A nanobody against a parabasalid macro domain

An isoleucine on a surface loop offered a hydrophobic foothold on the target, a macro domain-containing protein from Parabasalia. All structures and binding effects here were computed, not measured, and may be mistaken.

Target sequence: MLSIVEEDITEAKEKYIVHQCNCITKYAKGLAKQIFDKFPYSNVYKNRERYSANIPGAIIVCGNGTDQRYVINLIGQFSAGKPTKSDTIENREGYFQSCLSEIAKIDNLESIAFPYRIGCGLAGGNWESYEKMLRNFAEEVKVPVVLYKFEEKK

Starting nanobody: QVQLVESGGGLAQAGGSLRLSCAASGRPISLFPTAWFRQPPGKEREFVAAGSRVDGRTYYADSVKGRFTISRDNAKNTVYLQMNSLKPEDTAVYYCAALIVIYGGREISKVYWGQGTQVTVSS

The two are predicted to dock like this:
């Protein structure tokens, strides 16, 4: 079931923490920086080869579920920032759906935390579309899916 | 633990077609997201196309959308890039890539690259 809590996702109770990443930058900003600072083993940006990019639509799961909690790097955009001609809103919605499908294939999947409005802040996605994909995902996987709404700017 | 070998490059005239193949060995490509990248002369490697392993969705850079088609044949362990309506700007070394996702305490997943195949499009 899909639910919302008003708490800091870096303190999430769920087994998996998800956040959206791009394919090309080497330095995190915003939520990604907070995730990587707290969970350094999840920092997929620092180990990127020059001119290499992660594959859009893929996920990278980090951690071991015990002393390193699971972090899912959701590769939902090619470049940083708002959509462009080379990284359109339609492509990003497709990437996000593919990423959710990858998460659904995780063996022994358990409870999952997503940031509220994932992909829709600086990345410029349409929350109505993303929320619909998340609702469908939550019905498919049948484990708790929790949106974390953290407020400083509320 | 995955080897990727591209083939099918060569010379083409503008407006022509080529089909690139990326044969994988070591592990089934059905386990991985796959993509095509290219490196034009004197430029950085850039994204061309990607395919989801789970839902069949495909993604394209705007510069190739409508002209290029990524596909795969899991039984042959091969990824394809059909390139139609070729332009001189498509001249580049084309690379196949696979993302190996590792669970269970290993660090970061790796992108595996082929050696590349040259595509040259003359006007």
């Amino acid at each position: 079931m899909l639910s919302i809590v008003e708490e800091d996702i870096t303190e999430a109770k769920e087994k998996y923490i998800v956040h959206q990443c791009n394919c090309i930058t080497k330095y995190a900003k915003g939520l990604a920086k907070q995730i990587f600072d707290k969970f350094p083993y999840s920092n997929v940006y620092k180990n990127r080869e020059r001119y290499s990019a992660n594959i859009p639509g893929a996920i990278i799961v980090c951690g071991n579920g015990t002393d390193q909690r699971y972090v899912i790097n959701l590769i939902g955009q090619f470049s940083a920032g708002k959509p462009t001609k080379s990284d359109t809103i339609e492509n990003r919605e497709g990437y996000f759906q593919s990423c959710l499908s990858e998460i659904a294939k995780i063996d022994n999947l358990e409870s999952i935390a997503f940031p509220y409005r994932i992909g829709c802040g600086l990345a410029g996605g349409n929350w109505e579309s993303y929320e619909k994909m998340l609702r469908n995902f939550a019905e498919e996987v049948k484990v708790p899916v929790v949106l974390y709404k953290f407020e400083e700017k509320k | 633990q995955v080897q990727l070998v591209e083939s099918g490059g060569g010379l083409a005239q503008a407006g022509g077609s080529l089909r690139l193949s990326c044969a994988a060995s070591g592990r089934p490509i059905s386990l991985f997201p796959t993509a095509w990248f290219r490196q034009p002369p004197g430029k950085e490697r850039e994204f061309v196309a990607a395919g989801s392993r789970v839902d069949g969705r495909t993604y394209y850079a705007d510069s190739v959308k409508g002209r290029f088609t990524i596909s795969r044949d899991n039984a042959k362990n091969t990824v394809y890039l059909q390139m139609n309506s070729l332009k001189p700007e498509d001249t580049a070394v084309y690379y196949c890539a696979a993302l190996i996702v590792i669970y269970g305490g290993r660090e970061i997943s790796k992108v595996y690259w082929g050696q590349g195949t040259q595509v040259t499009v003359s006007s």

Residues were numbered sequentially along each chain, without an antibody scheme. That isoleucine, target I55, initially lay against binder A35 and L99. The nanobody's CDR2 covered the target helix around S98, while CDR3 reached the strand carrying I60 and V61. Each mutant was compared with the parent sequence, meaning the best design up to that point.

K110Q, in CDR3, sharply reduced predicted binding. The lysine had no consistent partner on the target, and the mutant could not be placed reliably, so the contacts left the loss unexplained.

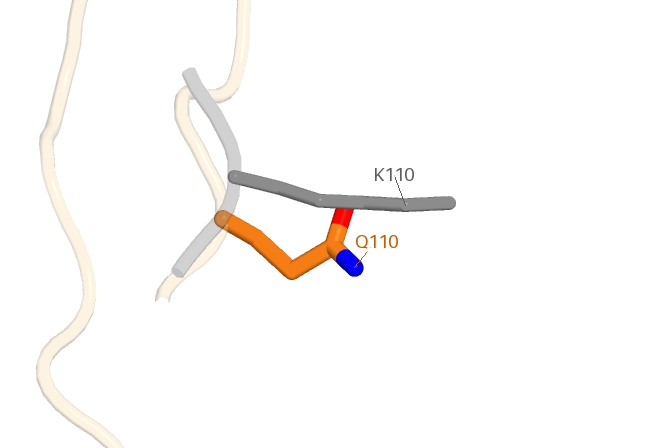
Binder K110Q, with the old side chain gray and the new one orange; target residues, blue in other close-ups, were too distant to draw. Throughout, dashed lines are the polar contacts of just the one model drawn; the text counts only contacts that most of the models share.

R57E, in CDR2, ranked far lower. The arginine had rested against Q97 on the target helix, and the mutant had no dependable binding position. Reversing the charge may have been unfavorable beside a helix that already carried glutamates.

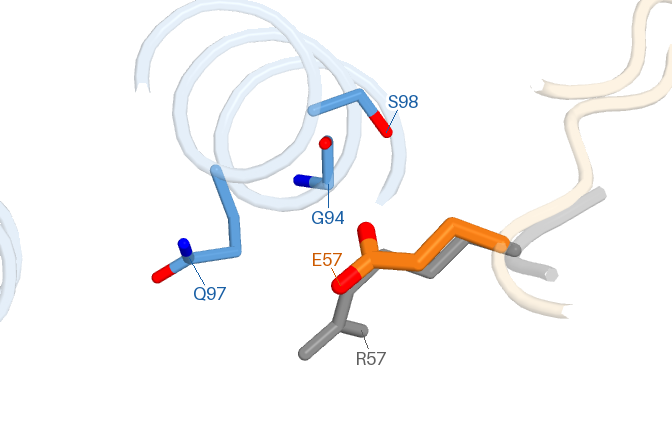
R57E laid onto the parent's pose, with target G94, Q97 and S98.

With G104R in CDR3, predicted binding was reduced. The glycine had only grazed target G63, and the mutant's placement was uncertain, leaving no clear structural cause.

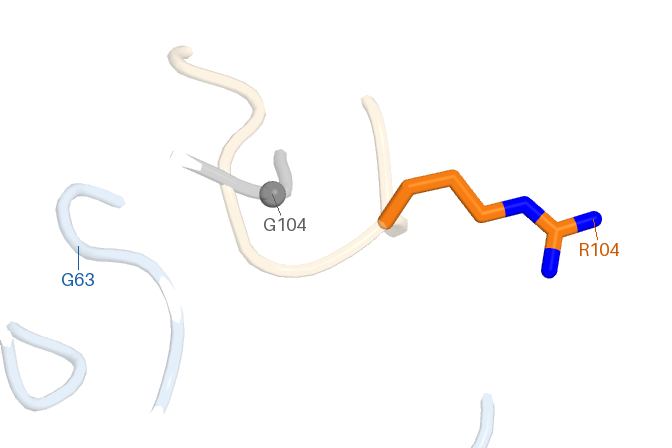
G104R with target G63.

The CDR3 replacement Y103D ranked lower. The tyrosine had leaned on target V61, a hydrophobic partner that a short, charged aspartate would probably suit poorly. No trustworthy model of the mutant complex emerged.

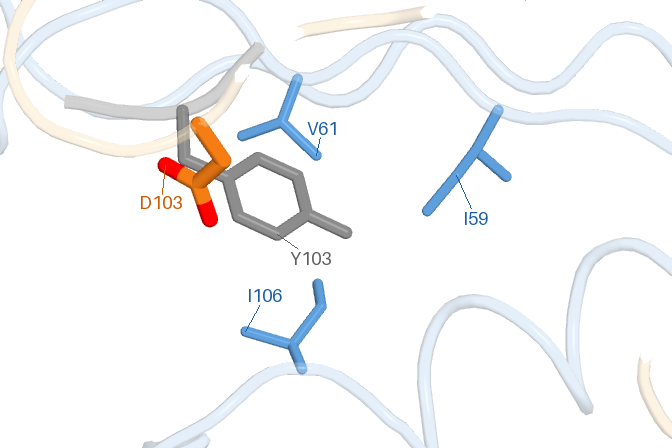
Y103D laid onto the parent's pose, with target I59, V61 and I106.

L99Q, in CDR3, greatly improved predicted binding. Leucine had simply packed against target I55. Glutamine kept that contact, added packing against target N54, and formed hydrogen bonds to N54 and the I55 backbone. Its amide apparently satisfied polar groups that a hydrocarbon could not, outweighing the lost contact between binder V54 and target K105. This mutant became the parent sequence.

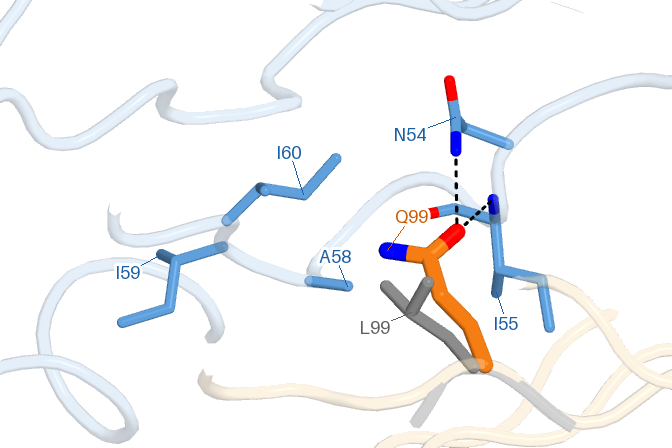
L99Q with target N54, I55, A58, I59 and I60.

V111N, further along CDR3, ranked far lower. Valine had brushed target A53 and N54, whereas asparagine lay against target S52 and hydrogen-bonded to it and to the Y51 backbone. However, binder Q99 lost its hydrogen bond to N54. The new bonds may have come at the expense of a more valuable one.

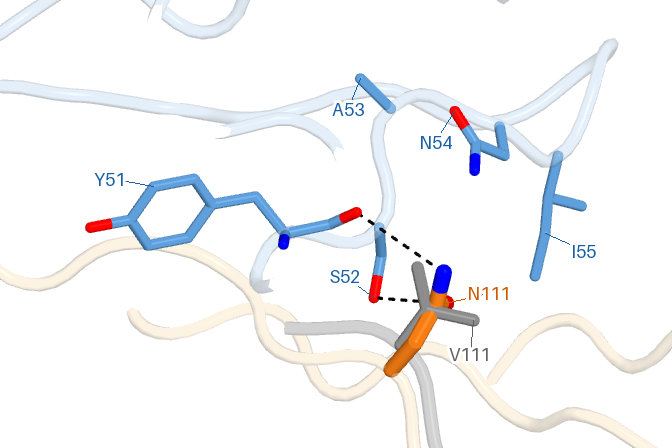
V111N with the target loop from Y51 to I55.

Predicted binding improved with R106S in CDR3, and the replacement was carried forward. Neither side chain engaged the target consistently. Elsewhere, binder framework residue E44 picked up packing against target Y51, as seen in the starting design, so the benefit was probably indirect.

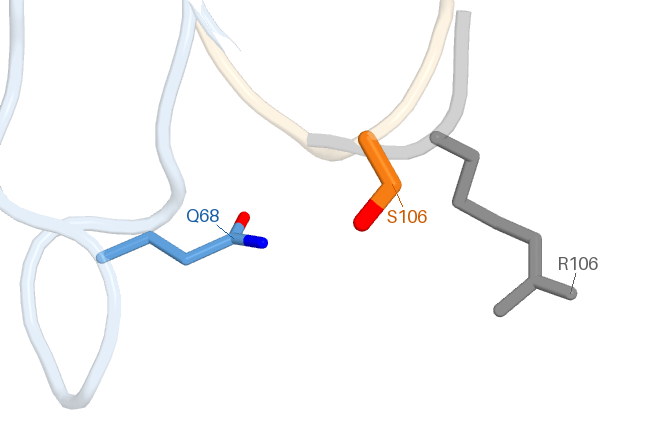
R106S with target Q68.

V101P, in CDR3, ranked far below the parent sequence. Valine had made only glancing contact with target E102, and the mutant found no convincing placement. Proline restricts the backbone and removes its amide hydrogen, either of which could have upset the loop.

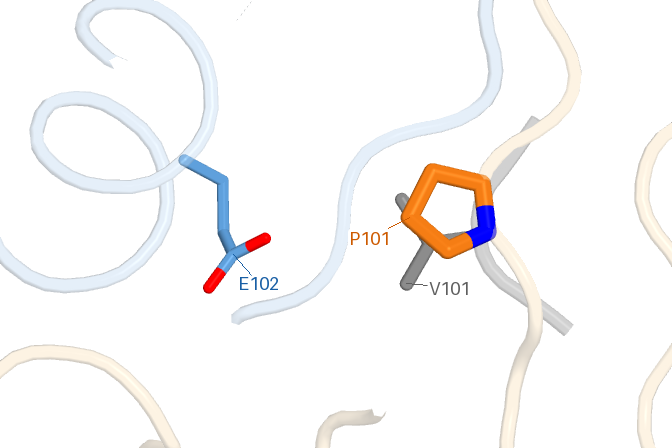
V101P with target E102.

T34S, in CDR1, greatly reduced predicted binding. Both residues only skimmed target I55, so the contacts offered no explanation. Threonine's methyl group may have supported the nanobody's own structure.

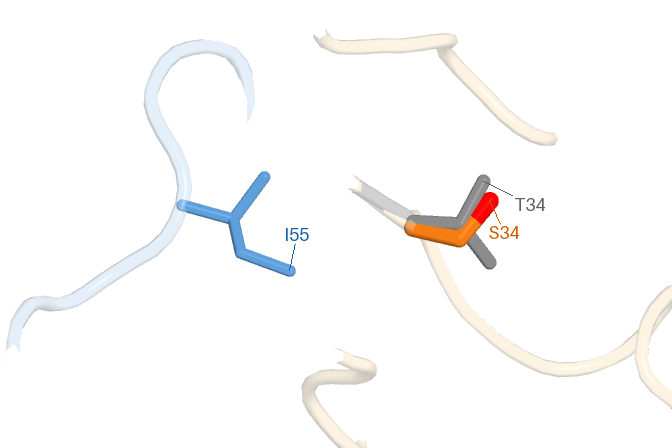
T34S with target I55.

The CDR3 mutant S109L ranked lower. Leucine settled against target I60, which serine had scarcely reached. The added hydrophobic contact brought no net benefit, perhaps because the loop accommodated a small polar residue more easily.

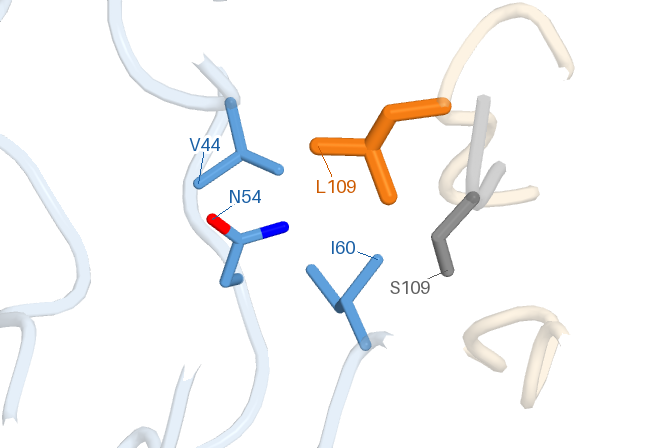
S109L with target V44, N54 and I60.

Y59M, in CDR2, caused a large reduction in predicted binding. Tyrosine had lain against target G94 and Y95 while hydrogen-bonding to S98 and the G94 backbone. Methionine retained only the Y95 packing, and binder D55 also lost its hydrogen bond and packing with S98. The ring and hydroxyl together seemed to organize this patch.

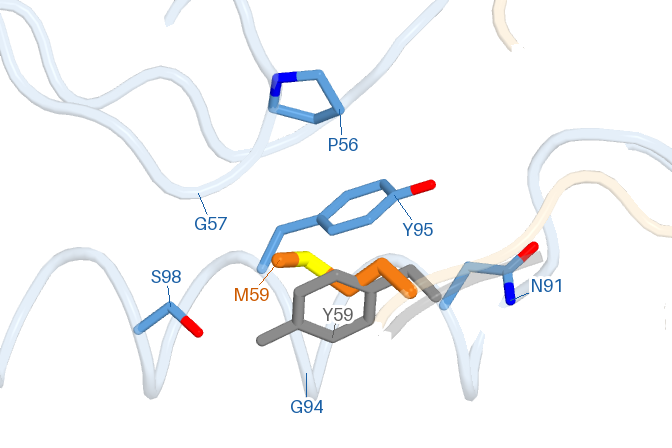
Y59M with target residues including G94, Y95 and S98.

A97L, at the base of CDR3, ranked lower. Alanine had lightly touched target I55, and leucine added only a marginal contact with A53, while binder P33 gained packing against I55. The extra bulk may have fitted poorly within the nanobody.

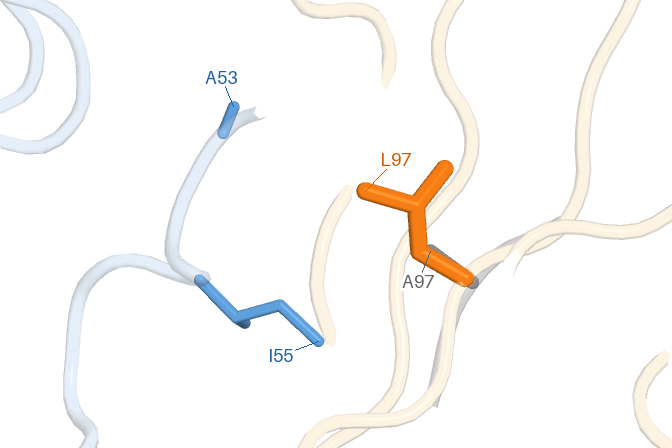
A97L with target A53 and I55.

S106T left predicted binding essentially unchanged, and serine was retained. Neither residue held a lasting target contact from this CDR3 position. Binder P33 gained packing against target I55, while binder R45 lost it against target Y51.

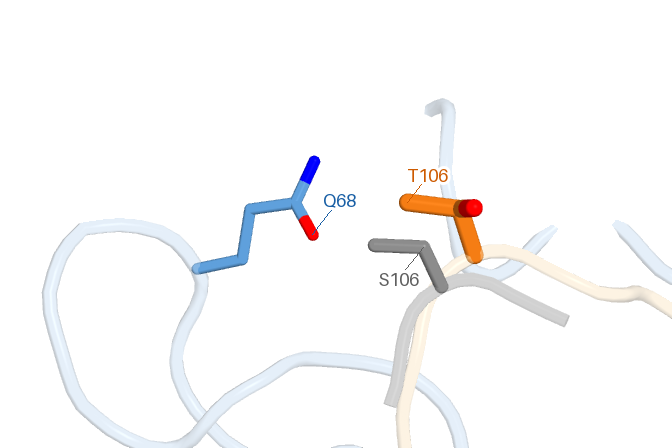
S106T with target Q68.

P33A, in CDR1, ranked about level with the parent sequence and was not kept. Proline's contact with target A58 gave way to alanine's with I55, and binder R45 lost contact with target Y51. Either small nonpolar residue appeared acceptable.

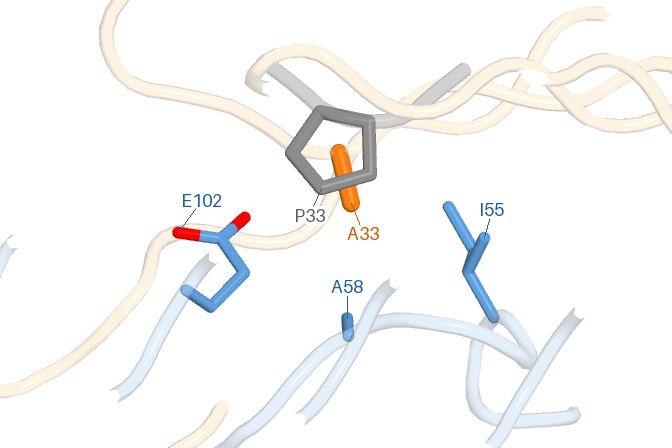
P33A with target I55, A58 and E102.

G104R, now tried alongside Q99 and S106, left predicted binding about the same and was not adopted. Glycine had no persistent contact here, and arginine merely brushed target V61 and G63. Binder R45 lost its packing against target Y51 and its hydrogen bond to that residue's backbone, at no evident net cost.

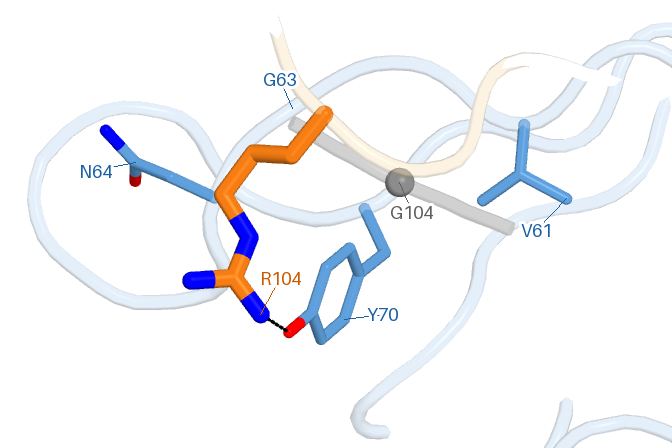
G104R with target V61, G63, N64 and Y70.

Y103R, in CDR3, ranked far lower. Arginine packed against target V61, which tyrosine only grazed in this parent, so lost contact did not explain the result. Since aspartate had also fared worse, the position probably favored an aromatic or uncharged side chain.

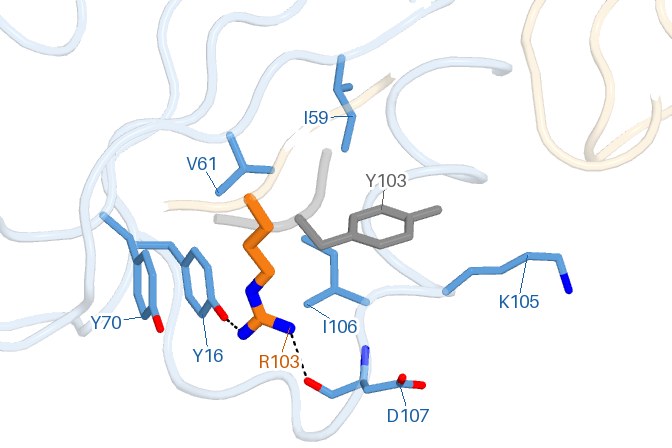
Y103R with target residues including I59, V61, Y70 and K105.

Predicted binding fell steeply with S52L in the binder's CDR2. Serine had sat just within reach of target S98, and the mutant could not be positioned with confidence. Leucine may have been too large for the space beside the helix.

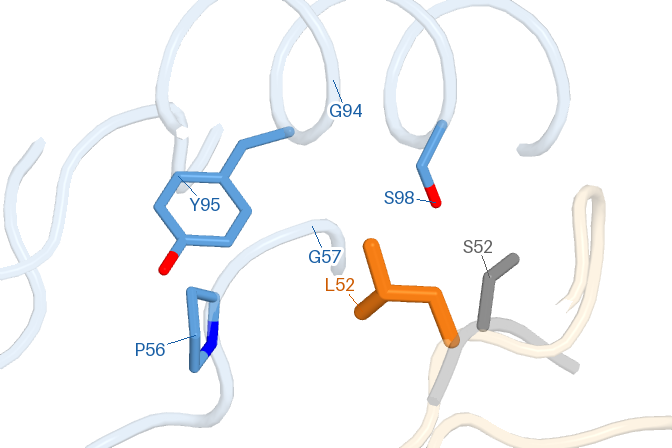
Binder S52L with target P56, G57, G94, Y95 and S98.

K110Q, tried in the parent carrying Q99 and S106, improved predicted binding and was kept. Where lysine had lacked a regular partner, glutamine packed against target V44 and I60 and hydrogen-bonded to N54 and the V44 backbone. Binder E44 gained a salt bridge to target R50, and binder I102 met target V61, while binder E44 and R45 lost their packing against target Y51. The same replacement had ranked far lower in the starting design. Q99 may have prepared the site around their shared partner, N54, although its influence was not separated from that of S106.

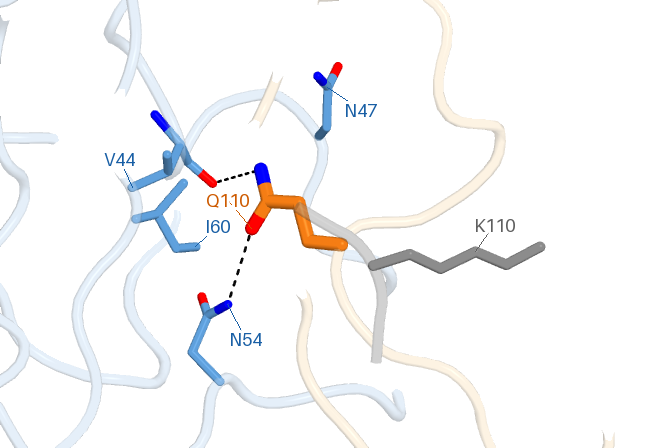
K110Q with target V44, N47, N54 and I60.

The best design combined L99Q, R106S and K110Q. It ranked far higher than the start, and its interface was predicted with confidence.

Final sequence: QVQLVESGGGLAQAGGSLRLSCAASGRPISLFPTAWFRQPPGKEREFVAAGSRVDGRTYYADSVKGRFTISRDNAKNTVYLQMNSLKPEDTAVYYCAAQIVIYGGSEISQVYWGQGTQVTVSS

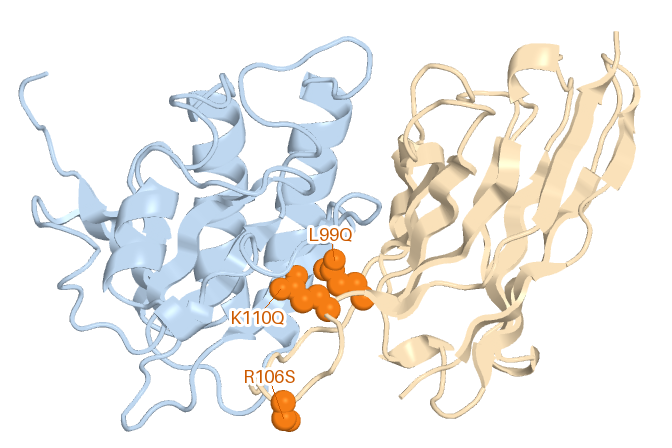
The whole final complex, with the target pale blue, the binder pale orange, and the L99Q, R106S and K110Q side chains as orange spheres.

Overall, the predictions favored neutral amides at binder positions 99 and 110, able to hydrogen-bond to target N54 while packing against nearby hydrophobic residues. Q110 helped only with the other two replacements present, and position 106 preferred a small polar residue to arginine. Around this region, binder A35, F37 and F47 supplied nonpolar contacts, and the backbones of binder V101 and Y103 paired with target V61. On the target helix, the favored arrangement had a tyrosine at binder position 59, binder D55 bonding to target S98 and S101, and binder R53 forming a salt bridge with target E102.

The predictions argued against charge at binder position 103, glutamate at 57, proline at 101, serine at 34, and leucine in place of the small residues at 52, 97 and 109. They also disfavored asparagine at 111, whose new hydrogen bonds came with the loss of the bond between binder Q99 and target N54.